# Mutating a nanobody against a DUF3263 domain-containing protein

The target is a DUF3263 domain-containing protein from Actinomycetes: MTSIMTTELLDFEEQWPRWSGRKDEAIRARFGVPPARYFQLLEHAIDTREALEARPILVRRLLRQRAVGGRRNAS

The starting nanobody, numbered sequentially along its chain: QVQLQESGGGLVQAGGSLRLSCAASGRIPSSGAMGWFRQAPGKEREFVATVIFEGDITVYADFVKGRFTLSRDNAKNMVYLQMNSLKPEDTAVYYCGAKRDLFRIGSPSYWDYWGQGTQVTVSS

In silico complex, binder last:
């Protein structure tokens, strides 16, 4: 059972903005989930109004990155 | 095809607790999720807490700040929201939702099923 606050996902992504094997290891250690699940949870967080209001620069950047690549992968 | 029934709302004083329940009739895929959203008058429906069935992963909005706990009884197709340390700003209609997949689960418009809502009123 894993309990995660959306701010934890946003803080982690700010600390680790780029993909790497090192980031994948950190994801597993910090959240106890596979990296693919982490990115699904991050997508959840960036869709919330609360996240956009709290962290607008980060959230807008992640939304732009999703629009280029993530939408095609999700559909 | 899936019906959701909320219960447990009511009037409570600030600092108090309530436990919301949501019963699902019908099948929600194991790849899906259930969760709670709330809507105060004049505001949009906002995310509160979601459980993702695979892995039993619970995600909370920041405003919860450890005051609410979402739990699930898979055998009974139930989710619960234990709400502690309630504040007047928690006053809203609380909706149980269910989603068949995890696509855009932070966005209420992408959820497949909704309950009727249960009113929570927190007086100062």
């Amino acid at each position: 059972m894993t309990s995660i606050m959306t701010t934890e996902l946003l803080d982690f992504e700010e600390q680790w903005p780029r993909w790497s094997g090192r980031k994948d290891e950190a994801i597993r250690a910090r959240f106890g989930v596979p990296p693919a699940r982490y990115f699904q949870l991050l997508e959840h967080a960036i869709d919330t109004r609360e996240a956009l209001e709290a962290r607008p620069i980060l959230v807008r950047r992640l939304l732009r990155q999703r629009a280029v690549g993530g939408r095609r992968n999700a559909s | 095809q899936v019906q959701l029934q909320e219960s447990g709302g009511g009037l409570v004083q600030a600092g108090g607790s309530l436990r919301l329940s949501c019963a699902a009739s019908g099948r929600i895929p194991s790849s899906g999720a259930m969760g709670w959203f709330r809507q105060a008058p004049g505001k949009e429906r906002e995310f509160v807490a979601t459980v993702i069935f695979e892995g039993d992963i619970t995600v909370y909005a920041d405003f919860v700040k450890g005051r609410f706990t979402l739990s699930r009884d898979n055998a009974k197709n139930m989710v619960y929201l234990q709400m502690n340390s309630l504040k007047p700003e928690d006053t809203a209609v609380y909706y149980c939702g269910a989603k068949r997949d995890l696509f855009r689960i932070g966005s209420p418009s992408y959820w497949d099923y909704w309950g009727q809502g249960t009113q929570v009123t927190v007086s100062s």

None of these binders has been made or tested; the structures and binding effects are all predictions.

Design 1. We begin in the nanobody's CDR3 with Gly106→Tyr, where the glycine backbone hydrogen-bonds to the target's His44. Were the binder to take on this mutation, the predicted result would be a large loss of binding. No reliable pose emerges, perhaps because the loop lies too close to the target helix to admit a ring. The starting sequence remains our template, the best design so far.

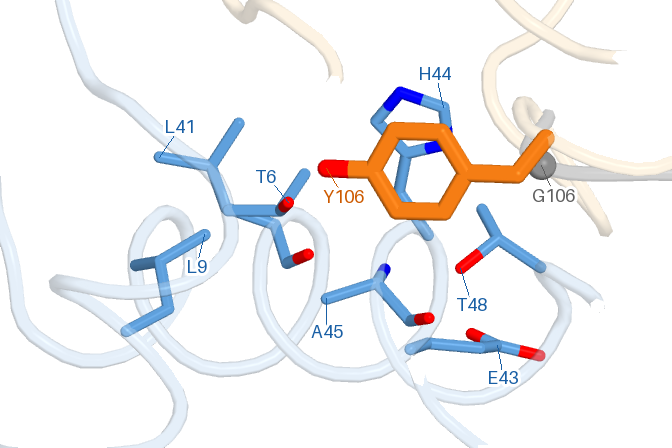
Gly106→Tyr laid onto the template's pose near target His44 and Thr48, with the old side chain gray, the new one orange and target residues blue. Dashes in these pictures mark polar contacts in a single prediction; the text goes by what most predictions agree on, which may be fewer bonds.

Design 2. Next door, Ser107→Tyr replaces a CDR3 serine that only grazes the target's Asp47. This variant is predicted to perform worse than the template. The tyrosine hydrogen-bonds to the target's Arg66 and packs against it, so the new contacts do not explain the decline.

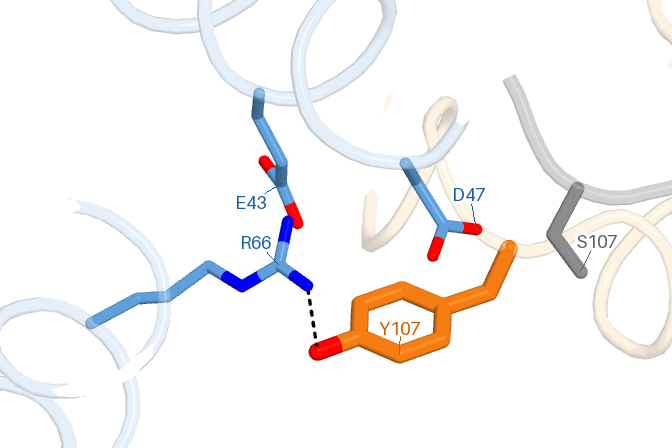
Ser107→Tyr with target Glu43, Asp47 and Arg66.

Design 3. In CDR2, Gly55→Ala adds a methyl group to a residue with no lasting target contact. If this mutation is made, binding is likely to be far poorer. The complex cannot be placed with confidence. Glycine allows backbone angles that are costly for other residues, and the loop may need them to position its neighbors.

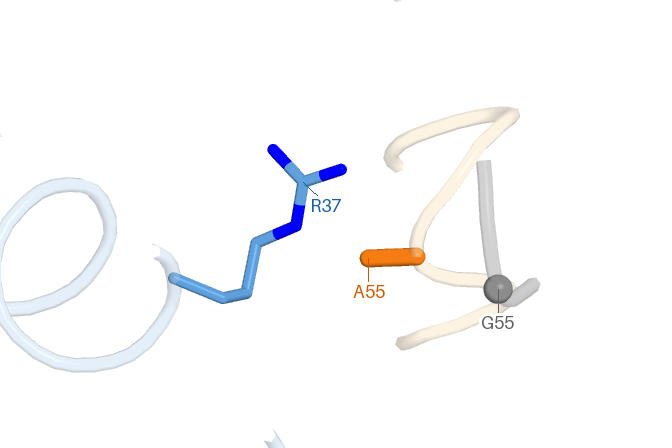
Gly55→Ala laid onto the template's pose, near target Arg37.

Design 4. Ile57→Trp enlarges a CDR2 side chain that nestles among the target's Thr2, Val33, Arg37 and Leu41. As a result, predicted affinity decreases sharply. The variant has no dependable binding geometry, and the indole is probably too big for the space that isoleucine fills.

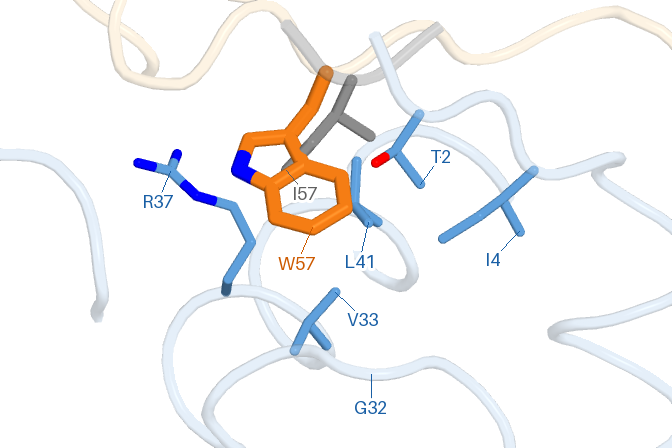
Ile57→Trp among target Thr2, Ile4, Val33, Arg37 and Leu41.

Design 5. Ser107→Trp returns to the serine at the edge of the target's Asp47. For this variant, binding probably deteriorates. The tryptophan rests on the target's Arg66, and its backbone hydrogen-bonds to Asp47. The binder's Ile52, Phe63 and Leu102 gain packing, but its Glu44 and Arg104 lose their salt bridges to the target's Arg49 and Asp47, and its Val59 leaves the target's His44. The ring may be accommodated at the expense of more useful interactions.

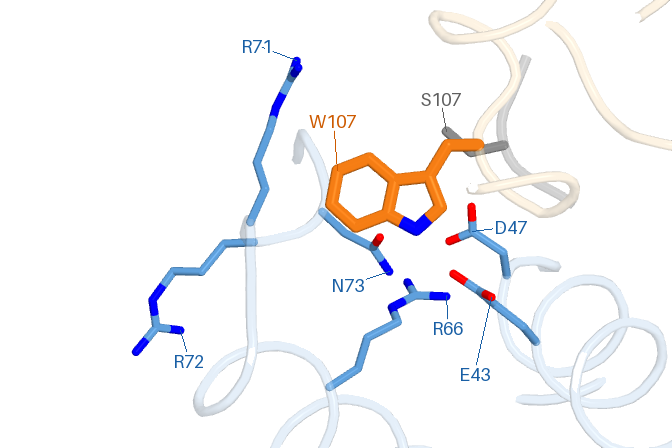
Ser107→Trp with target Asp47 and Arg66, the old binder laid onto the new pose.

Design 6. Leu102→Phe alters a CDR3 residue that brushes the target's Arg37 and Gln40. The modelled interface binds worse. Phenylalanine does pack against Gln40, but a polar glutamine may offer a hydrophobic ring little reward.

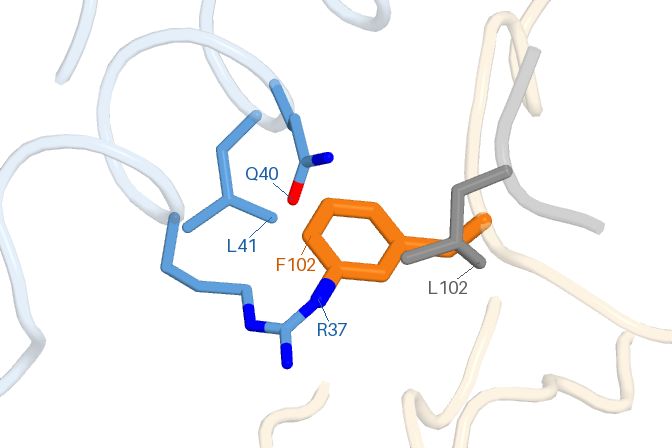
Leu102→Phe beside target Arg37, Gln40 and Leu41.

Design 7. Thr58→Val swaps a hydroxyl for a methyl in CDR2, where the backbone pairs with the target's strand at Thr2 and Ile4. With this mutation, the expected result is an improvement in binding. The pairing survives, valine packs on the target's Met1, and the binder's Tyr60 gains contact with the target's Ser3, although binder Asp62 loosens its hold on target Thr7 and Glu50. Valine plausibly keeps threonine's strand-friendly branching while offering methionine a greasier surface. This becomes the template.

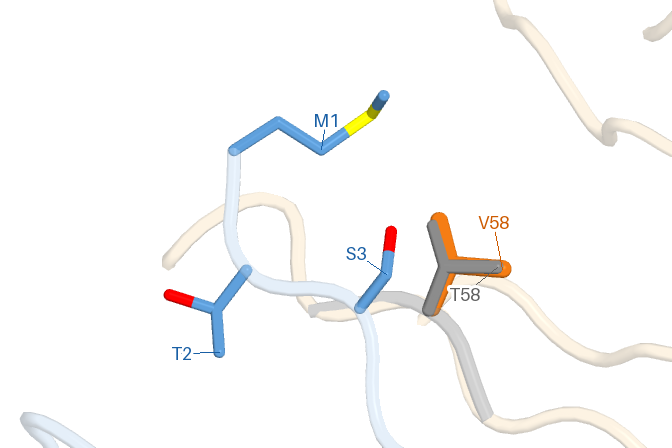
Thr58→Val alongside target Met1, Thr2 and Ser3.

Design 8. Ser107→Lys puts a long, positive side chain where serine skims the target's Asp47. Against the target, this variant is computed to perform better than the template. Lysine packs against Asp47. No salt bridge appears, but opposite charges may still help, and a flexible chain may settle more easily than the rings did. The template now carries Thr58→Val/Ser107→Lys.

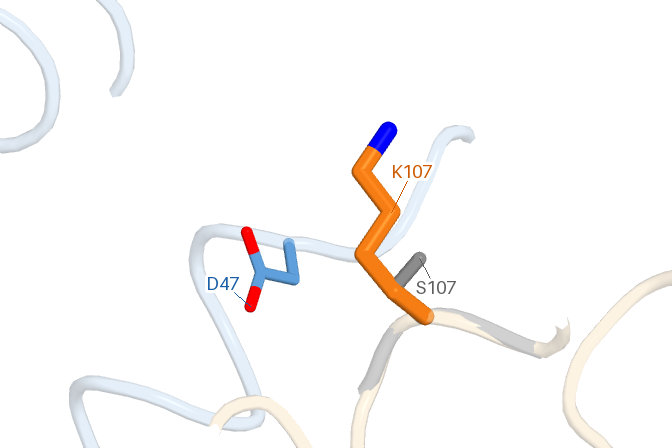
Ser107→Lys next to target Asp47.

Design 9. Ile52→Ser shrinks a CDR2 residue in only faint contact with the target's Arg37 and Leu41. If we make this mutation, binding is likely to be much poorer. No trustworthy pose is found. Such light contacts hardly account for that, so isoleucine may serve mainly to brace the binder's own loops.

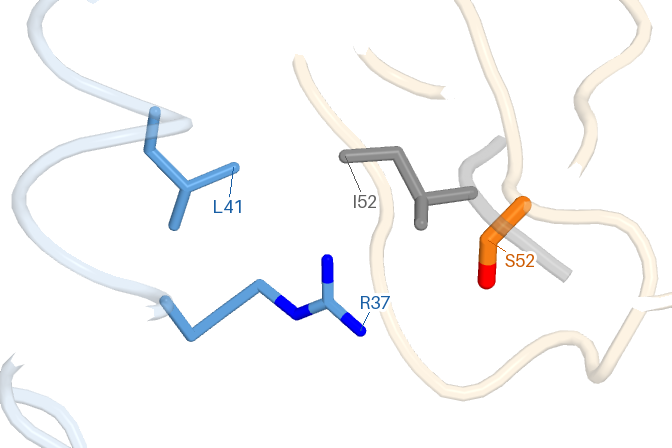
Ile52→Ser laid onto the template's pose, near target Arg37 and Leu41.

Design 10. Leu102→Pro constrains the CDR3 backbone at the leucine lying lightly against the target's Arg37 and Gln40. As a result, computed affinity decreases. Proline and the neighboring Phe103 both pack on Gln40, while the binder's Phe47, Ile57 and Val59 lose packing on the target's Thr6, Leu41 and His44, respectively. Reaching Gln40 again brings no benefit, and here it may shift the binder's seating.

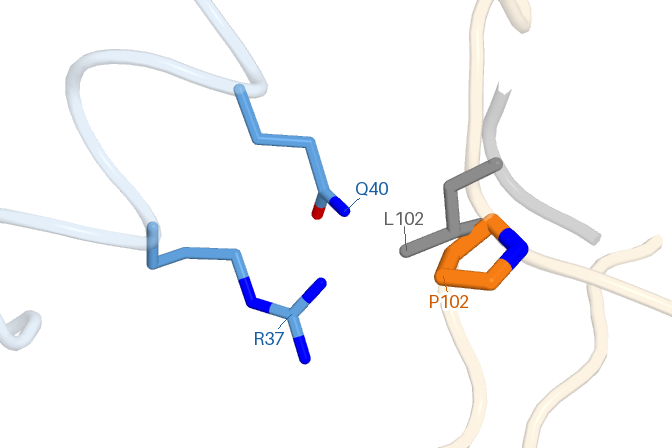
Leu102→Pro with target Arg37 and Gln40.

Design 11. Gly106→Arg adds a long, charged side chain where the binder's backbone hydrogen-bonds to the target's His44. For this variant, binding probably deteriorates severely. As with tyrosine, there is no convincing pose. The target's Asp47 is nearby, but a complementary charge presumably cannot help if there is no room for it.

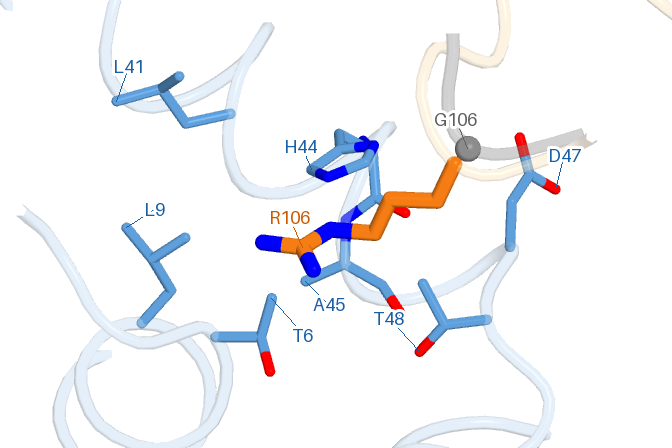
Gly106→Arg laid onto the template's pose, near target His44, Asp47 and Thr48.

Design 12. Ile57→Leu moves a branch along the CDR2 side chain, which in this template sits against the target's Arg37 and Leu41. The interface is predicted to bind far worse. Leucine keeps Arg37 and reaches the target's Thr2, and the binder's Val58 picks up the target's Ser3, but packing on Leu41 is gone. Since these residues are isomers, shape seems to matter here beyond hydrophobicity.

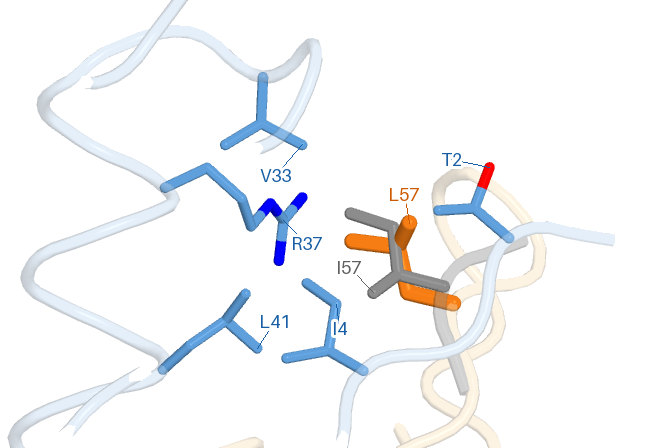
Ile57→Leu among target Thr2, Val33, Arg37 and Leu41.

Design 13. Glu54→Tyr replaces a CDR2 acid that holds the target's Arg37 through a salt bridge and a backbone hydrogen bond. Were the binder to adopt it, we would expect a loss of binding. The hydrogen bond remains and the salt bridge disappears, which suggests that the negative charge is what this side chain contributes.

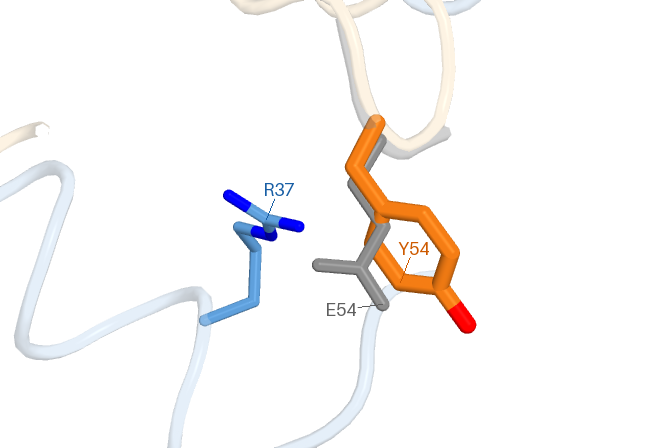
Glu54→Tyr facing target Arg37.

Design 14. Ile57→Val trims a carbon from the side chain resting on the target's Arg37 and Leu41. The variant is predicted to perform worse than the template. Valine keeps Leu41 but no longer packs on Arg37. The setback is milder than with leucine or tryptophan, perhaps because valine preserves isoleucine's branching and lacks only its reach.

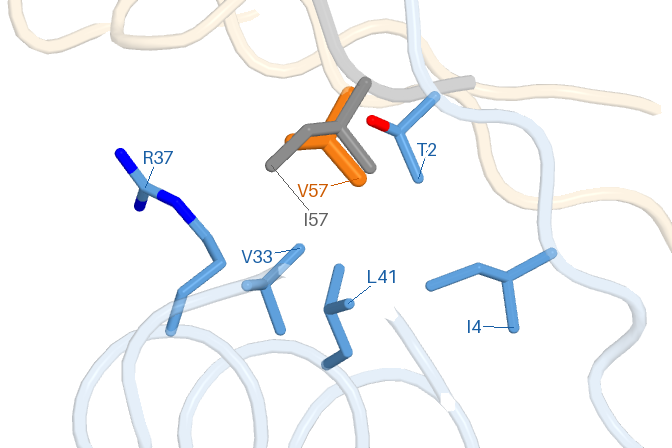
Ile57→Val among target Val33, Arg37 and Leu41.

Design 15. Leu102→Tyr brings a ring with a hydroxyl to the leucine's glancing contact with the target's Arg37 and Gln40. If this mutation is made, binding is likely to be poorer. Tyrosine packs on Gln40, and the binder's Phe47 loses contact with the target's Thr6. Phenylalanine, proline and tyrosine all reach Gln40 without profit, though the contacts leave it unclear why leucine is preferred.

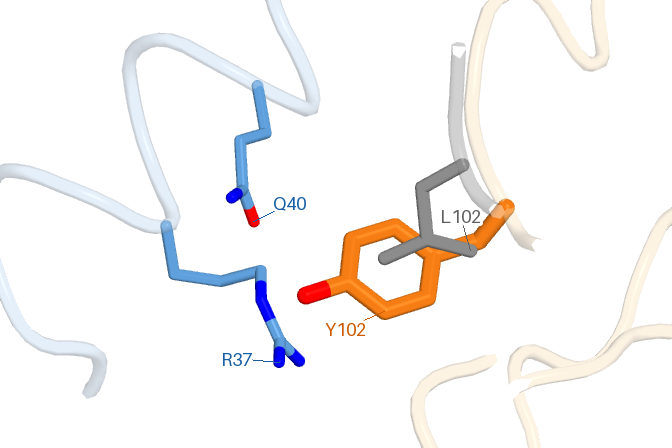
Leu102→Tyr with target Arg37 and Gln40.

Design 16. Gly106→Ser places a small polar group on the residue whose backbone bonds to the target's His44. As a result, modelled affinity decreases. Serine hydrogen-bonds to the His44 backbone. The binder's Leu102 gains contacts with target Gln40 and His44, and its Asp62 with target Glu50. However, binder Phe47 comes off target Thr6 and His44, and binder Ile57 comes off target Leu41. Even this small side chain appears to unseat the surrounding packing.

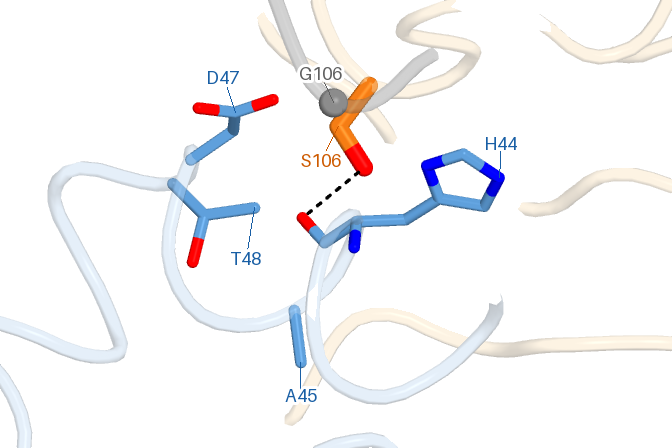
Gly106→Ser beside target His44, Ala45, Asp47 and Thr48.

Design 17. Ile105→Ala shortens a CDR3 side chain that leans on the target's His44. For this variant, binding probably improves. Alanine still touches His44, and the binder's Thr50 now packs on that histidine and hydrogen-bonds to it, while the backbone of binder Tyr60 gains a hydrogen bond to target Thr6. In exchange, binder Phe47 and Val59 lose packing on target Thr6 and His44, respectively, and binder Glu54 loses its backbone bond to target Arg37. Removing bulk may let the histidine settle against a polar partner. The mutation joins the template.

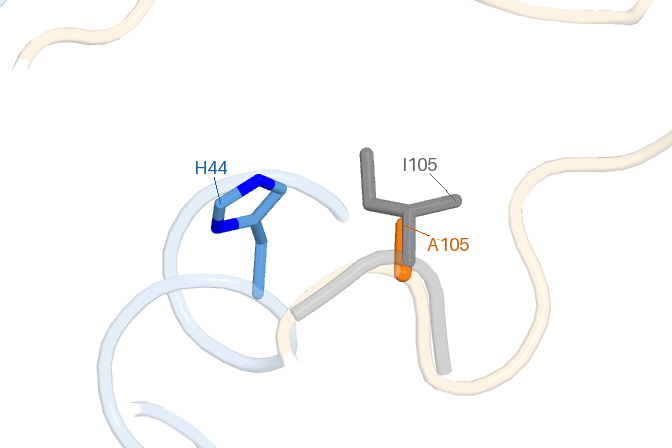
Ile105→Ala against target His44.

Design 18. Gly106→Ala adds a methyl where, in the updated template, glycine just skirts the target's His44, Asp47 and Thr48. The interface is expected to bind much worse. Alanine packs on His44 and Asp47, but the newly gained contacts of binder Thr50 with His44 vanish, as does the added bond from binder Tyr60 to target Thr6. The methyl may wedge the surfaces apart. Serine's smaller penalty could reflect its hydrogen bond, although the templates differ.

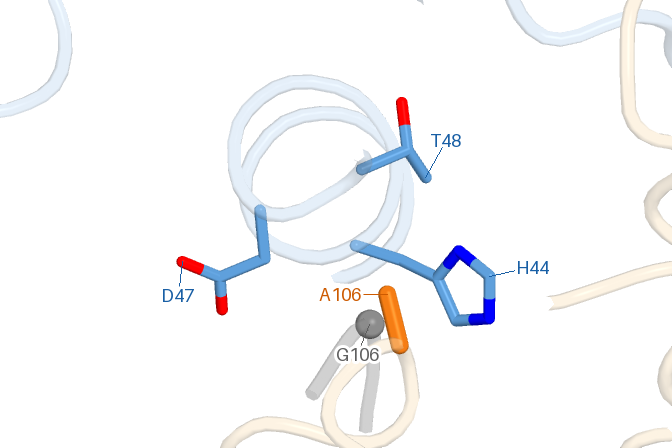
Gly106→Ala with target His44, Asp47 and Thr48.

Design 19. Gly106→Arg comes up again, now beside Ala105, with the glycine in light contact with the target's His44, Asp47 and Thr48. Were the binder to take it on, the predicted result would be a large loss of binding. Once more no credible pose emerges, so shortening the neighbor apparently makes no room for arginine.

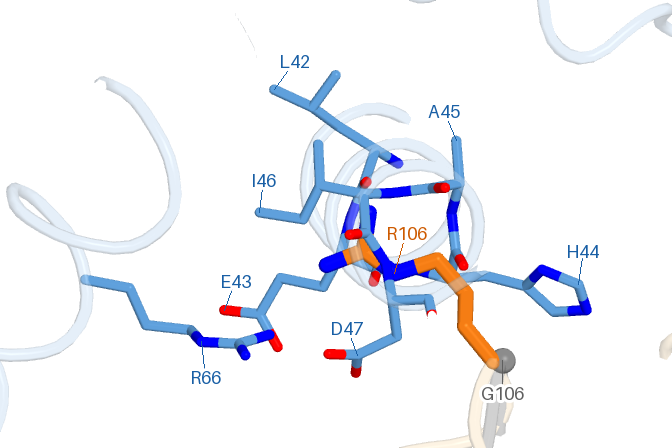
Gly106→Arg laid onto the template's pose, near target Glu43, His44 and Asp47.

The best design overall is design 17, which carries Thr58→Val/Ile105→Ala/Ser107→Lys. Its interface is modelled with confidence, and it is predicted to bind far better than the starting nanobody.

Its sequence is: QVQLQESGGGLVQAGGSLRLSCAASGRIPSSGAMGWFRQAPGKEREFVATVIFEGDIVVYADFVKGRFTLSRDNAKNMVYLQMNSLKPEDTAVYYCGAKRDLFRAGKPSYWDYWGQGTQVTVSS

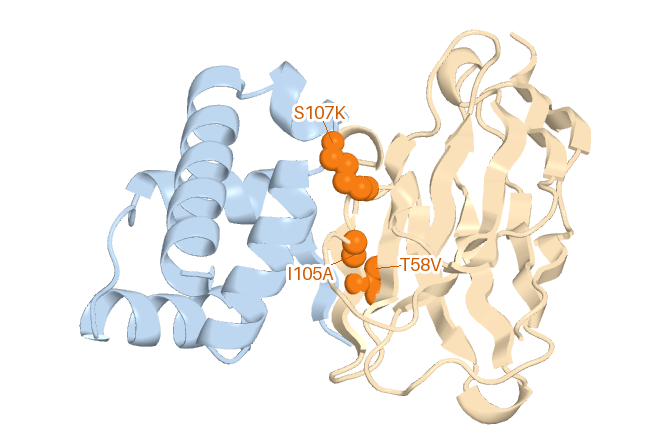
The final complex, with the target pale blue, the binder pale orange and the mutated side chains as orange spheres.

So what does this target want? The predictions favor a binder that pairs with its N-terminal strand and fits closely against the helix bearing His44. The backbones of binder Asp56, Val58 and Tyr60 hydrogen-bond along target Thr2, Ile4 and Thr6, and a branched, nonpolar side chain at binder position 58 suits the target's Met1. Binder Ile57 has the preferred shape for spanning target Arg37 and Leu41. Around the target's His44, the models favor alanine at binder position 105 and glycine at 106, with binder Thr50 supplying a hydrogen bond and Phe47 an aromatic surface.

Around that center, the predictions favor complementary charges. Binder Glu54 pairs with target Arg37, and binder Arg104 and Lys107 meet target Asp47. In the framework, binder Glu44 bridges to target Arg49 and Asp62 and Phe63 contact target Glu50, though none of these framework residues is varied here.

The predictions argue against replacing the binder's Gly55 or Gly106, reshaping its Ile57, removing the charge of Glu54 or shrinking Ile52 to serine. They also disfavor aromatic rings at binder positions 102 and 107, and proline at 102. On this surface, an added contact often accompanies weaker predicted binding, and a residue that hardly meets the target may still be worth keeping.